# Single-residue swaps in a nanobody against a MoaD family protein

The target is a bacterial MoaD family protein.

Target sequence: MDMKVKFFAYIRDYTNSREIEFGYCKTVRELLQRLCKKYGQKFKDRVFKGEELSGEVLILVNGRDIVHLNHLNTTLNEDDEICIFPVIAGG

Starting nanobody, numbered sequentially along the chain: EVQLVESGGGLVKPGGSLRLSCAASGFSIINYALAWFRQAPGKEREFVSAILPEDVTFYADSVKGRFTISRDNAKNSLYLQMNSLRAEDTAVYYCAAGSLRGLFISDPNSYSYWGQGTLVTVSS

This is the structural model for those sequences.
């Protein structure tokens, strides 16, 4: 069963997709690392700063920001829906 | 001043339909998480449905297939179409808006702006 990954706003400029079905990943870290491999350095620069999240994107798993879960170590299920939003400045 | 104002509540027979509206003012809804919650007498406020930017939707299991959440960014408004209503749907319905940062869609504490509610009564 594939996970759904949705991309929003300028993030779509790097993925050229609104939504993809993606093979199972155990954690958010694994998912993001594989997405970075798929989409390249410009996507990676928005998502990571070194080994940690950059703070430039919001990652929701089934409508929950991973800050309420286990951050990059958040475990995933095969039918999960992941949304990747940009952090919106001005607020 | 930020306001959310619900309308469209009323008395309806089981199996009937109602459409709730929520008009927002003082802010643009376009980048907010928007939600409907409901509260029956003597019970805690419960999650009904949420809609995120670009119309990503979520529903409580008890309303899936019967309720449809929608939004109109041009009118700065949120809607809930309620079909196949049951006695258990009787409650005060609240619209709410919250930031995507730190969102937990089913937690009332994720939402900073609330309407005052509209009563829906489903009764013979």

All structures and effects described here are model predictions, untested by experiment.

## p.Phe58Tyr

The first candidate adds a hydroxyl to binder Phe58, a CDR2 residue that rests against target Asn62 and Gly63. If the binder undergoes p.Phe58Tyr, its complex with the target is predicted to form more readily.

Tyr58 keeps that packing and hydrogen-bonds to target Glu81 and the Gly63 backbone, which probably outweighs the lost contact between binder Asn31 and target Ile88. This candidate becomes the template, the best design so far, on which further swaps are made.

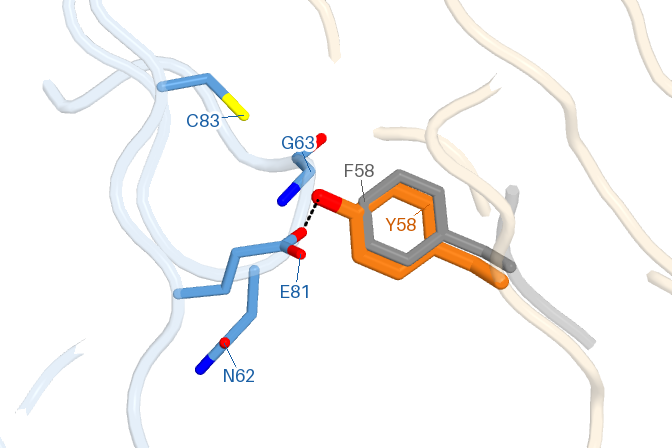
The p.Phe58Tyr swap, with the old side chain in gray, the new one in orange, and target Asn62, Gly63, Glu81 and Cys83 in blue. The close-ups each come from a single predicted structure, whose polar contacts are dashed; a bond that most other predictions lack is treated as absent in the text.

## p.Leu103Ile

Binder Leu103, in CDR3, pairs backbone to backbone with target Asp65. Compared with the template, p.Leu103Ile produces tighter predicted binding.

Ile103 retains the hydrogen bond and also packs against target Leu60, while binder Asn31 regains target Ile88. Branching nearer the backbone seems to place nonpolar surface where Leu60 can meet it. The swap joins the template.

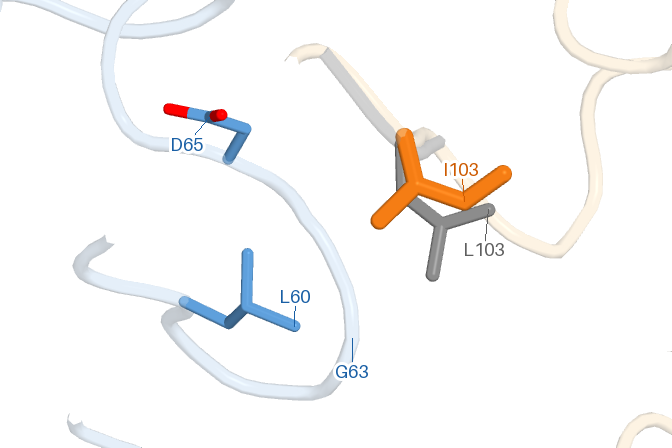
The p.Leu103Ile swap beside target Leu60, Gly63 and Asp65.

## p.Val56Thr

The p.Val56Thr candidate is built from the template by changing a CDR2 valine that lies against target Phe8. It is predicted to be the weaker binder.

Thr56 only grazes target Lys6, Phe8, Glu81 and Cys83. Threonine has much the same shape as valine, but its hydroxyl is probably a poorer partner than a methyl for an aromatic ring. Val56 stays.

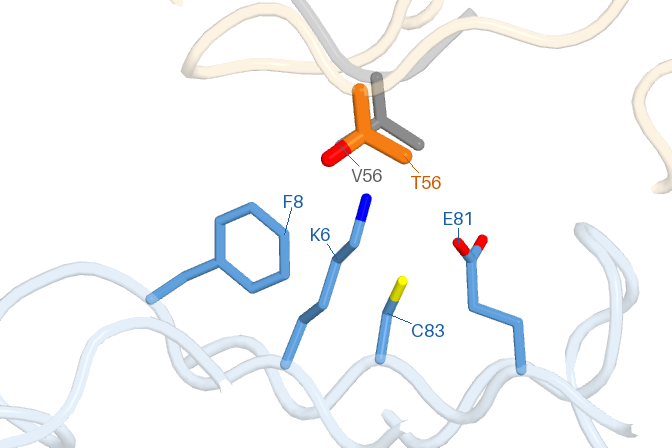
The p.Val56Thr swap with target Lys6, Phe8, Glu81 and Cys83.

## p.Ile103Asn

A polar amide replaces binder Ile103, which touches target Leu60 and bonds to the Asp65 backbone. The call for p.Ile103Asn is that predicted binding is sharply down.

No reliable bound arrangement emerges, so the new contacts are unknown. Losing the hydrophobic partner for Leu60 is a plausible cause, and the template keeps isoleucine.

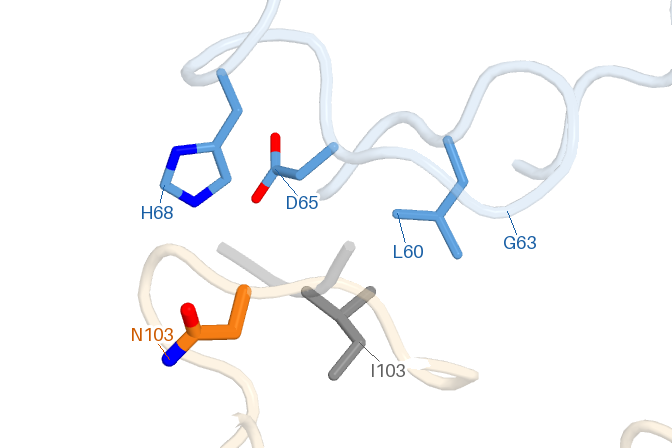
The p.Ile103Asn swap with target Leu60, Gly63, Asp65 and His68.

## p.Ile103Arg

The same binder isoleucine, next to target Leu60, gives way to a long, positively charged side chain. In the p.Ile103Arg candidate, the modelled association with the target is far weaker than in the template.

The binder cannot be placed with confidence. A charged group is presumably ill suited to the nonpolar surface of Leu60, and the swap is dropped.

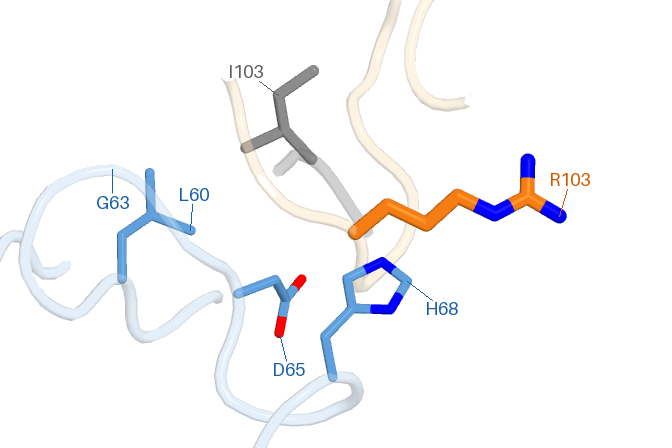
The p.Ile103Arg candidate laid onto the template's pose, with target Leu60, Gly63, Asp65 and His68.

## p.Gly102Asn

Binder Gly102, in CDR3, uses its backbone to hydrogen-bond with target Asp65 and His68. If the binder undergoes p.Gly102Asn, the complex is expected to form less readily.

Asn102 preserves these bonds and adds contact with target Val67, but neighboring binder Arg101 loses its packing against target Leu58 and Val87. The loop may depend on glycine's conformational freedom to seat that neighbor. Gly102 is retained.

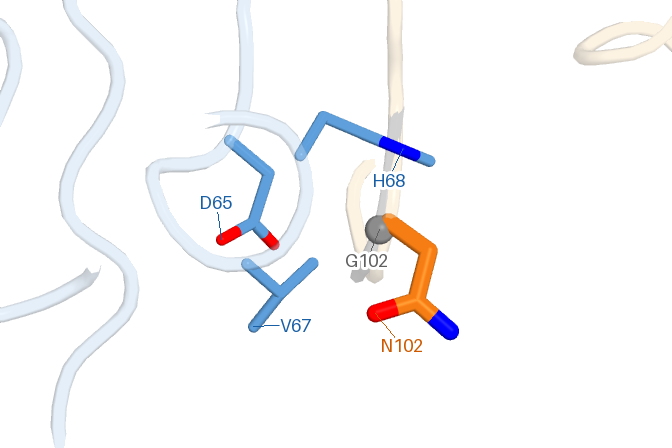
The p.Gly102Asn swap near target Asp65, Val67 and His68.

## p.Tyr58Lys

Binder Tyr58 covers target Asn62 and Gly63 and hydrogen-bonds to Glu81 and the Gly63 backbone. Relative to the template, p.Tyr58Lys produces much looser predicted binding.

Lys58 forms a salt bridge with Glu81 but gives up the contacts with Asn62 and Gly63, and binder Arg101 loses target Val87. The charge pair apparently cannot replace a ring lying against the target loop, so tyrosine stays.

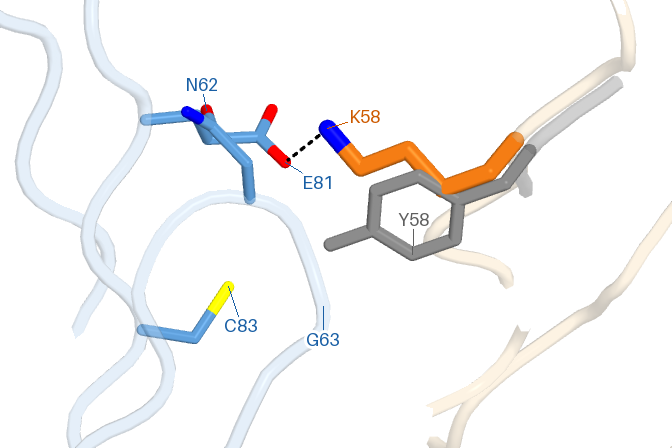
The p.Tyr58Lys swap with target Asn62, Gly63, Glu81 and Cys83.

## p.Tyr58Arg

The p.Tyr58Arg candidate puts arginine in place of the template tyrosine that spans target Asn62, Gly63 and Glu81. It is computed to be by far the weaker binder.

Arg58 makes a salt bridge to Glu81 and still touches Asn62, yet no longer engages Gly63. As with lysine, reaching the acid seems insufficient without the ring's fit. The template is unchanged.

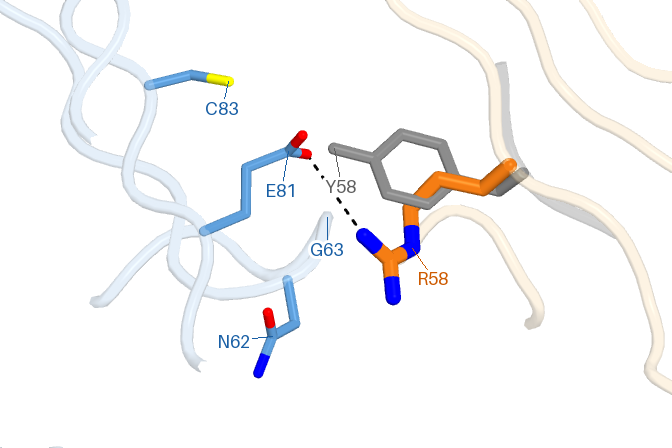
The p.Tyr58Arg swap beside target Asn62, Gly63, Glu81 and Cys83.

## p.Arg101Val

Binder Arg101, in CDR3, lies along target Leu58 and Val87. For p.Arg101Val, predicted binding is down.

Val101 keeps Leu58 but not Val87, and binder Asn31 loses target Ile88. Although arginine's partners here are hydrophobic, its length probably serves better than a short nonpolar side chain. The swap is not kept.

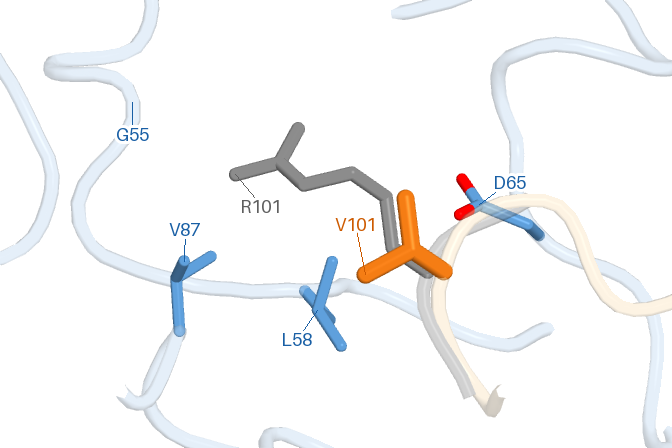
The p.Arg101Val swap with target Gly55, Leu58, Asp65 and Val87.

## p.Leu100Phe

In the template, CDR3 residue Leu100 sits against target Leu58 and Phe85. In the p.Leu100Phe candidate, the predicted hold on the target is much weaker.

Phe100 keeps those partners and adds target Leu60 and Ile88. Elsewhere, however, binder Pro53 leaves target Phe85, binder Glu54 loses its salt bridge to target Arg12, and binder Arg101 leaves target Leu58. The larger ring probably gains its local contacts by displacing the surrounding interface. Leu100 remains.

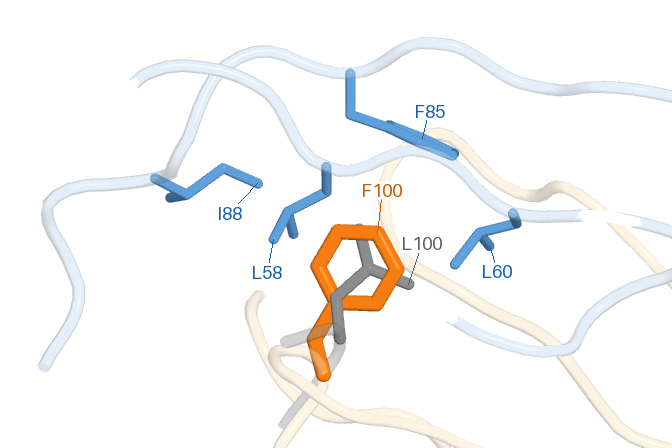
The p.Leu100Phe swap among target Leu58, Leu60, Phe85 and Ile88.

## p.Ile103Phe

An aromatic ring replaces binder Ile103 at its contact with target Leu60 and Asp65. If the binder undergoes p.Ile103Phe, the complex is predicted to form far less readily.

The resulting pose is too uncertain to interpret. Since phenylalanine is also hydrophobic, the position likely selects for size and shape as well. The candidate is set aside.

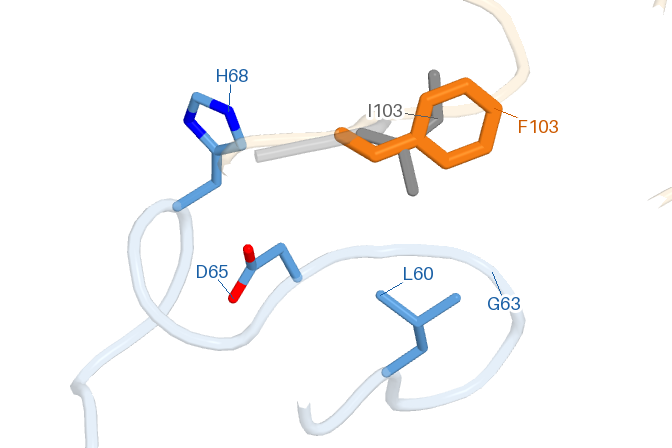
The p.Ile103Phe swap with target Leu60, Gly63, Asp65 and His68.

## p.Arg101Thr

Binder Arg101, which reaches target Leu58 and Val87, is exchanged for a small polar residue. Compared with the template, p.Arg101Thr produces looser modelled binding.

Thr101 touches Leu58 alone, and binder Asn31 again loses target Ile88. The resemblance to valine suggests that lost reach matters more than polarity, although both swaps also remove a charge. Arg101 stays.

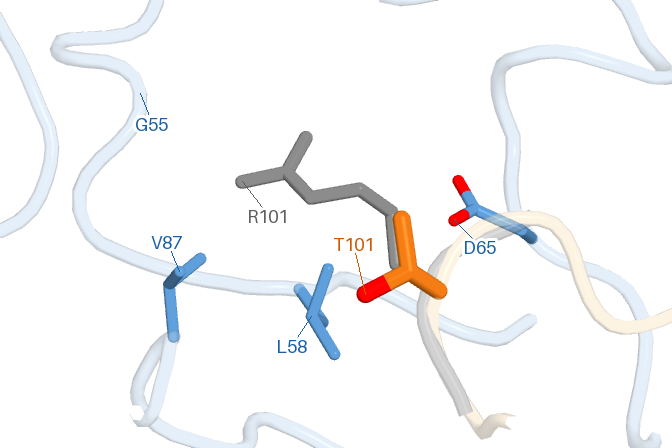
The p.Arg101Thr swap near target Gly55, Leu58, Asp65 and Val87.

## p.Leu52Met

The p.Leu52Met candidate alters a CDR2 leucine that only brushes target Leu60 in the template. It is predicted to be a much weaker binder.

Met52 makes similarly marginal contact, and binder Arg101 loses target Val87. These small changes do not explain so large an effect. The template keeps Leu52.

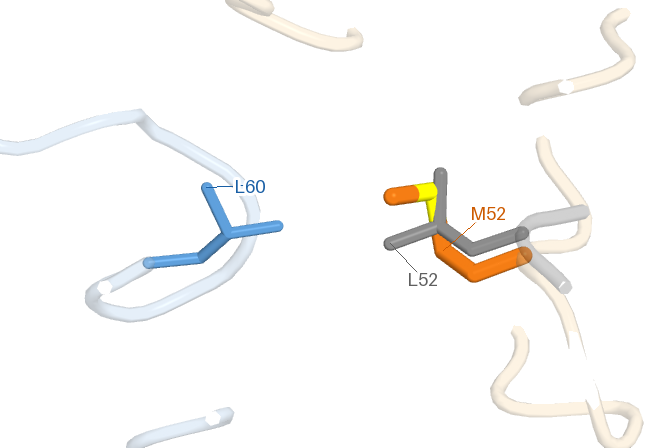
The p.Leu52Met swap beside target Leu60.

## p.Asn31Trp

Binder Asn31, in CDR1, leans on target Ile88. The call for p.Asn31Trp is that predicted binding is essentially flat.

Trp31 spreads over target Ala9, Phe85 and Ile88. The broader contact brings no evident benefit, which suggests that this position contributes little, and the swap is not carried forward.

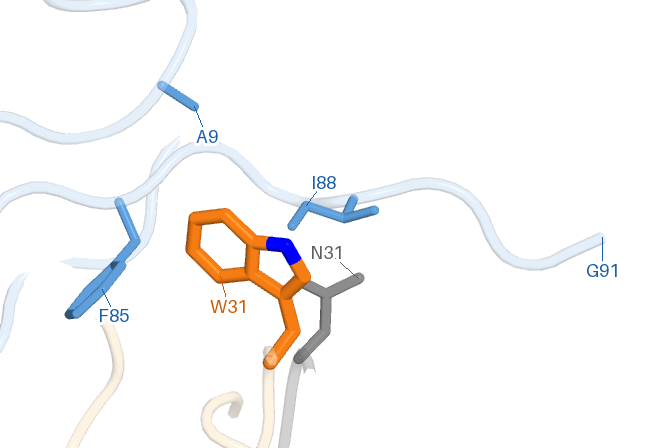
The p.Asn31Trp swap with target Ala9, Phe85, Ile88 and Gly91.

## p.Gly102Ala

A methyl group is added to binder Gly102, whose backbone bonds to target Asp65 and His68. In the p.Gly102Ala candidate, the computed association is far weaker than in the template.

No dependable pose is obtained. Because the larger asparagine does less harm, bulk alone is an unlikely cause. The loop may need a backbone conformation that glycine adopts easily, asparagine tolerates and alanine resists. Glycine stays.

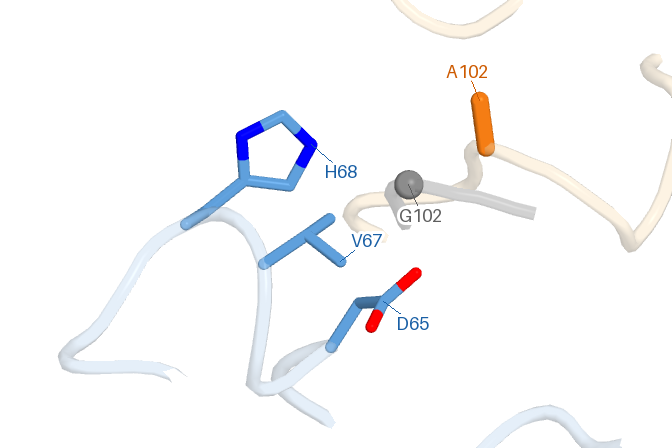
The p.Gly102Ala swap near target Asp65, Val67 and His68.

## p.Phe104Asp

Binder Phe104, in CDR3, rests against target Arg64 and His68. If the binder undergoes p.Phe104Asp, the complex is expected to form more readily.

Asp104 gives up His68 but keeps the packing against Arg64 and adds a salt bridge to it. A complementary charge appears to suit this basic loop residue better than an aromatic ring does. This candidate becomes the template.

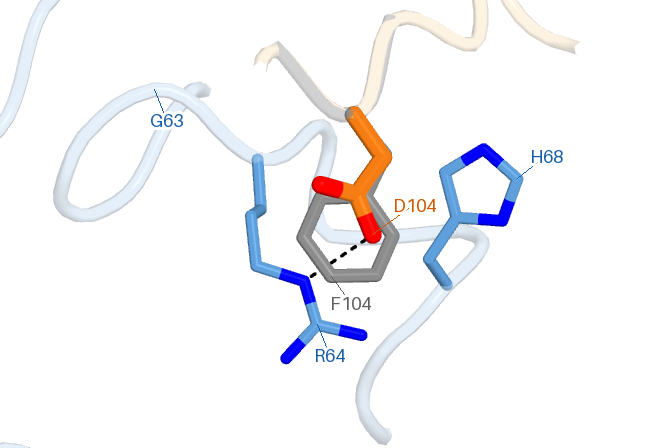
The p.Phe104Asp swap with target Gly63, Arg64 and His68.

## p.Ile103Tyr

In the updated template, binder Ile103 still contacts target Leu60 and the Asp65 backbone. Against that template, p.Ile103Tyr produces much looser predicted binding.

Tyr103 holds the backbone hydrogen bond but packs against target Gly63 instead of Leu60, and binder Arg101 loses target Val87. The ring probably does not fit where a compact aliphatic side chain does. Ile103 is retained.

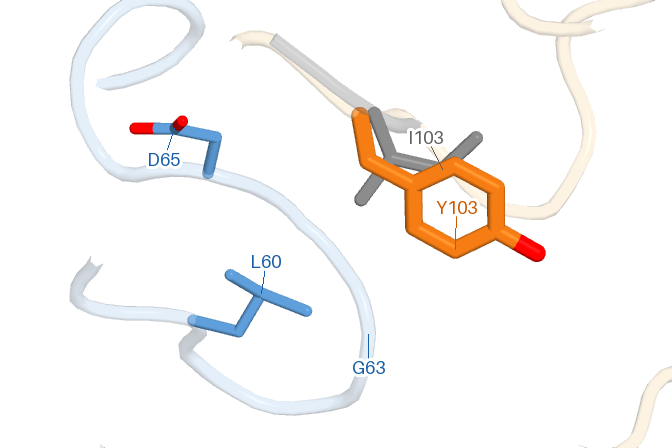
The p.Ile103Tyr swap beside target Leu60, Gly63 and Asp65.

## p.Ile105Gln

The p.Ile105Gln candidate changes a CDR3 residue that touches target Gly63 and pairs with it backbone to backbone. It is predicted to be neither appreciably stronger nor weaker than the template.

Gln105 preserves both interactions, and binder Val56 gains contact with target Cys83. The position likely works mainly through its backbone, which either residue supplies. The template keeps Ile105.

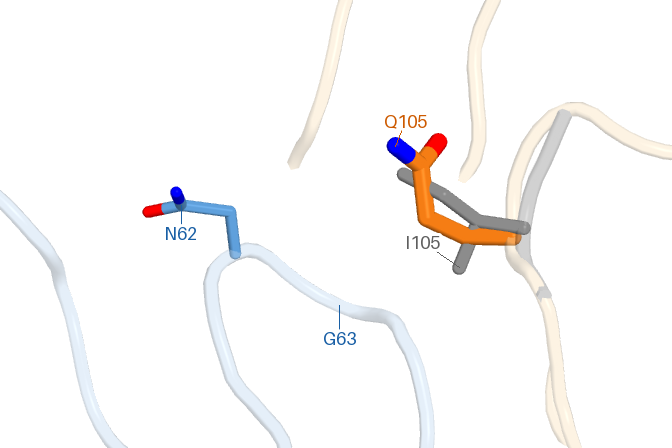
The p.Ile105Gln swap with target Asn62 and Gly63.

## p.Tyr58Leu

Binder Tyr58 now lies against target Asn62, Gly63 and Glu81 and hydrogen-bonds to Glu81. For p.Tyr58Leu, predicted binding is steeply down.

Leu58 only skims Asn62 and Gly63 and has no side-chain group that can bond to Glu81. Removing both the ring and the hydroxyl probably accounts for the loss, and tyrosine stays.

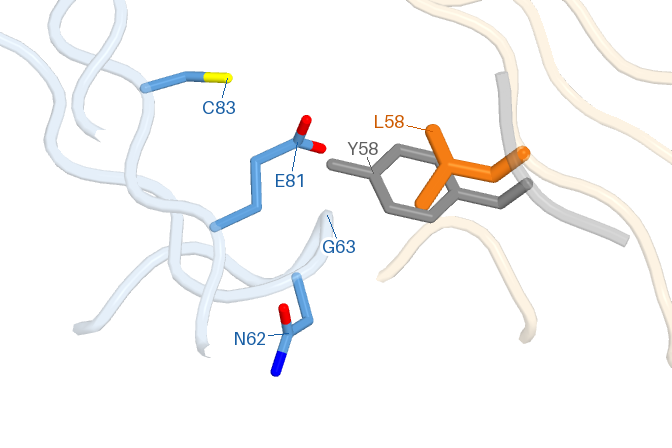
The p.Tyr58Leu swap with target Asn62, Gly63, Glu81 and Cys83.

## p.Phe58Tyr/p.Leu103Ile/p.Phe104Asp

The best design overall carries p.Phe58Tyr/p.Leu103Ile/p.Phe104Asp. It is predicted to bind far better than the starting nanobody, with moderate confidence in the modelled interface.

Final sequence: EVQLVESGGGLVKPGGSLRLSCAASGFSIINYALAWFRQAPGKEREFVSAILPEDVTYYADSVKGRFTISRDNAKNSLYLQMNSLRAEDTAVYYCAAGSLRGIDISDPNSYSYWGQGTLVTVSS

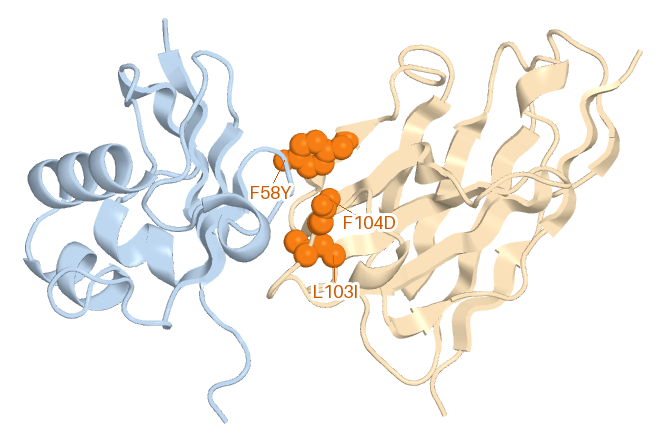
The whole final complex, with the target in pale blue, the binder in pale orange and the side chains that differ from the start as orange spheres.

## What the target wants from a binder

The predictions favor a CDR3 whose backbone, at positions 102, 103 and 105, hydrogen-bonds to target Gly63, Asp65 and His68. Within that stretch they prefer glycine at 102, compact isoleucine at 103 against target Leu60, and acidic aspartate at 104 opposite target Arg64. Just before it, binder Leu100 suits target Phe85, and the long Arg101 spans target Leu58 and Val87.

In CDR2, they favor Tyr58, whose ring covers target Asn62 and Gly63 while its hydroxyl reaches Glu81, along with nonpolar Val56 against target Phe8. Leucine is preferred to methionine at binder position 52, for unclear reasons. Binder Pro53 contacts target Phe85, and binder Glu54 forms salt bridges with target Arg12 and Arg18, although no swap probes either position.

The predictions argue against polar, charged or aromatic residues at binder position 103, replacing glycine at 102, shortening 101, enlarging 100, adding polarity at 56, or trading the ring at 58 for a positive charge or an aliphatic chain. Positions 31 and 105 tolerate the swaps tried without benefiting. Added contact is not enough by itself: the favored swaps improve local chemistry while leaving the rest of the interface largely in place.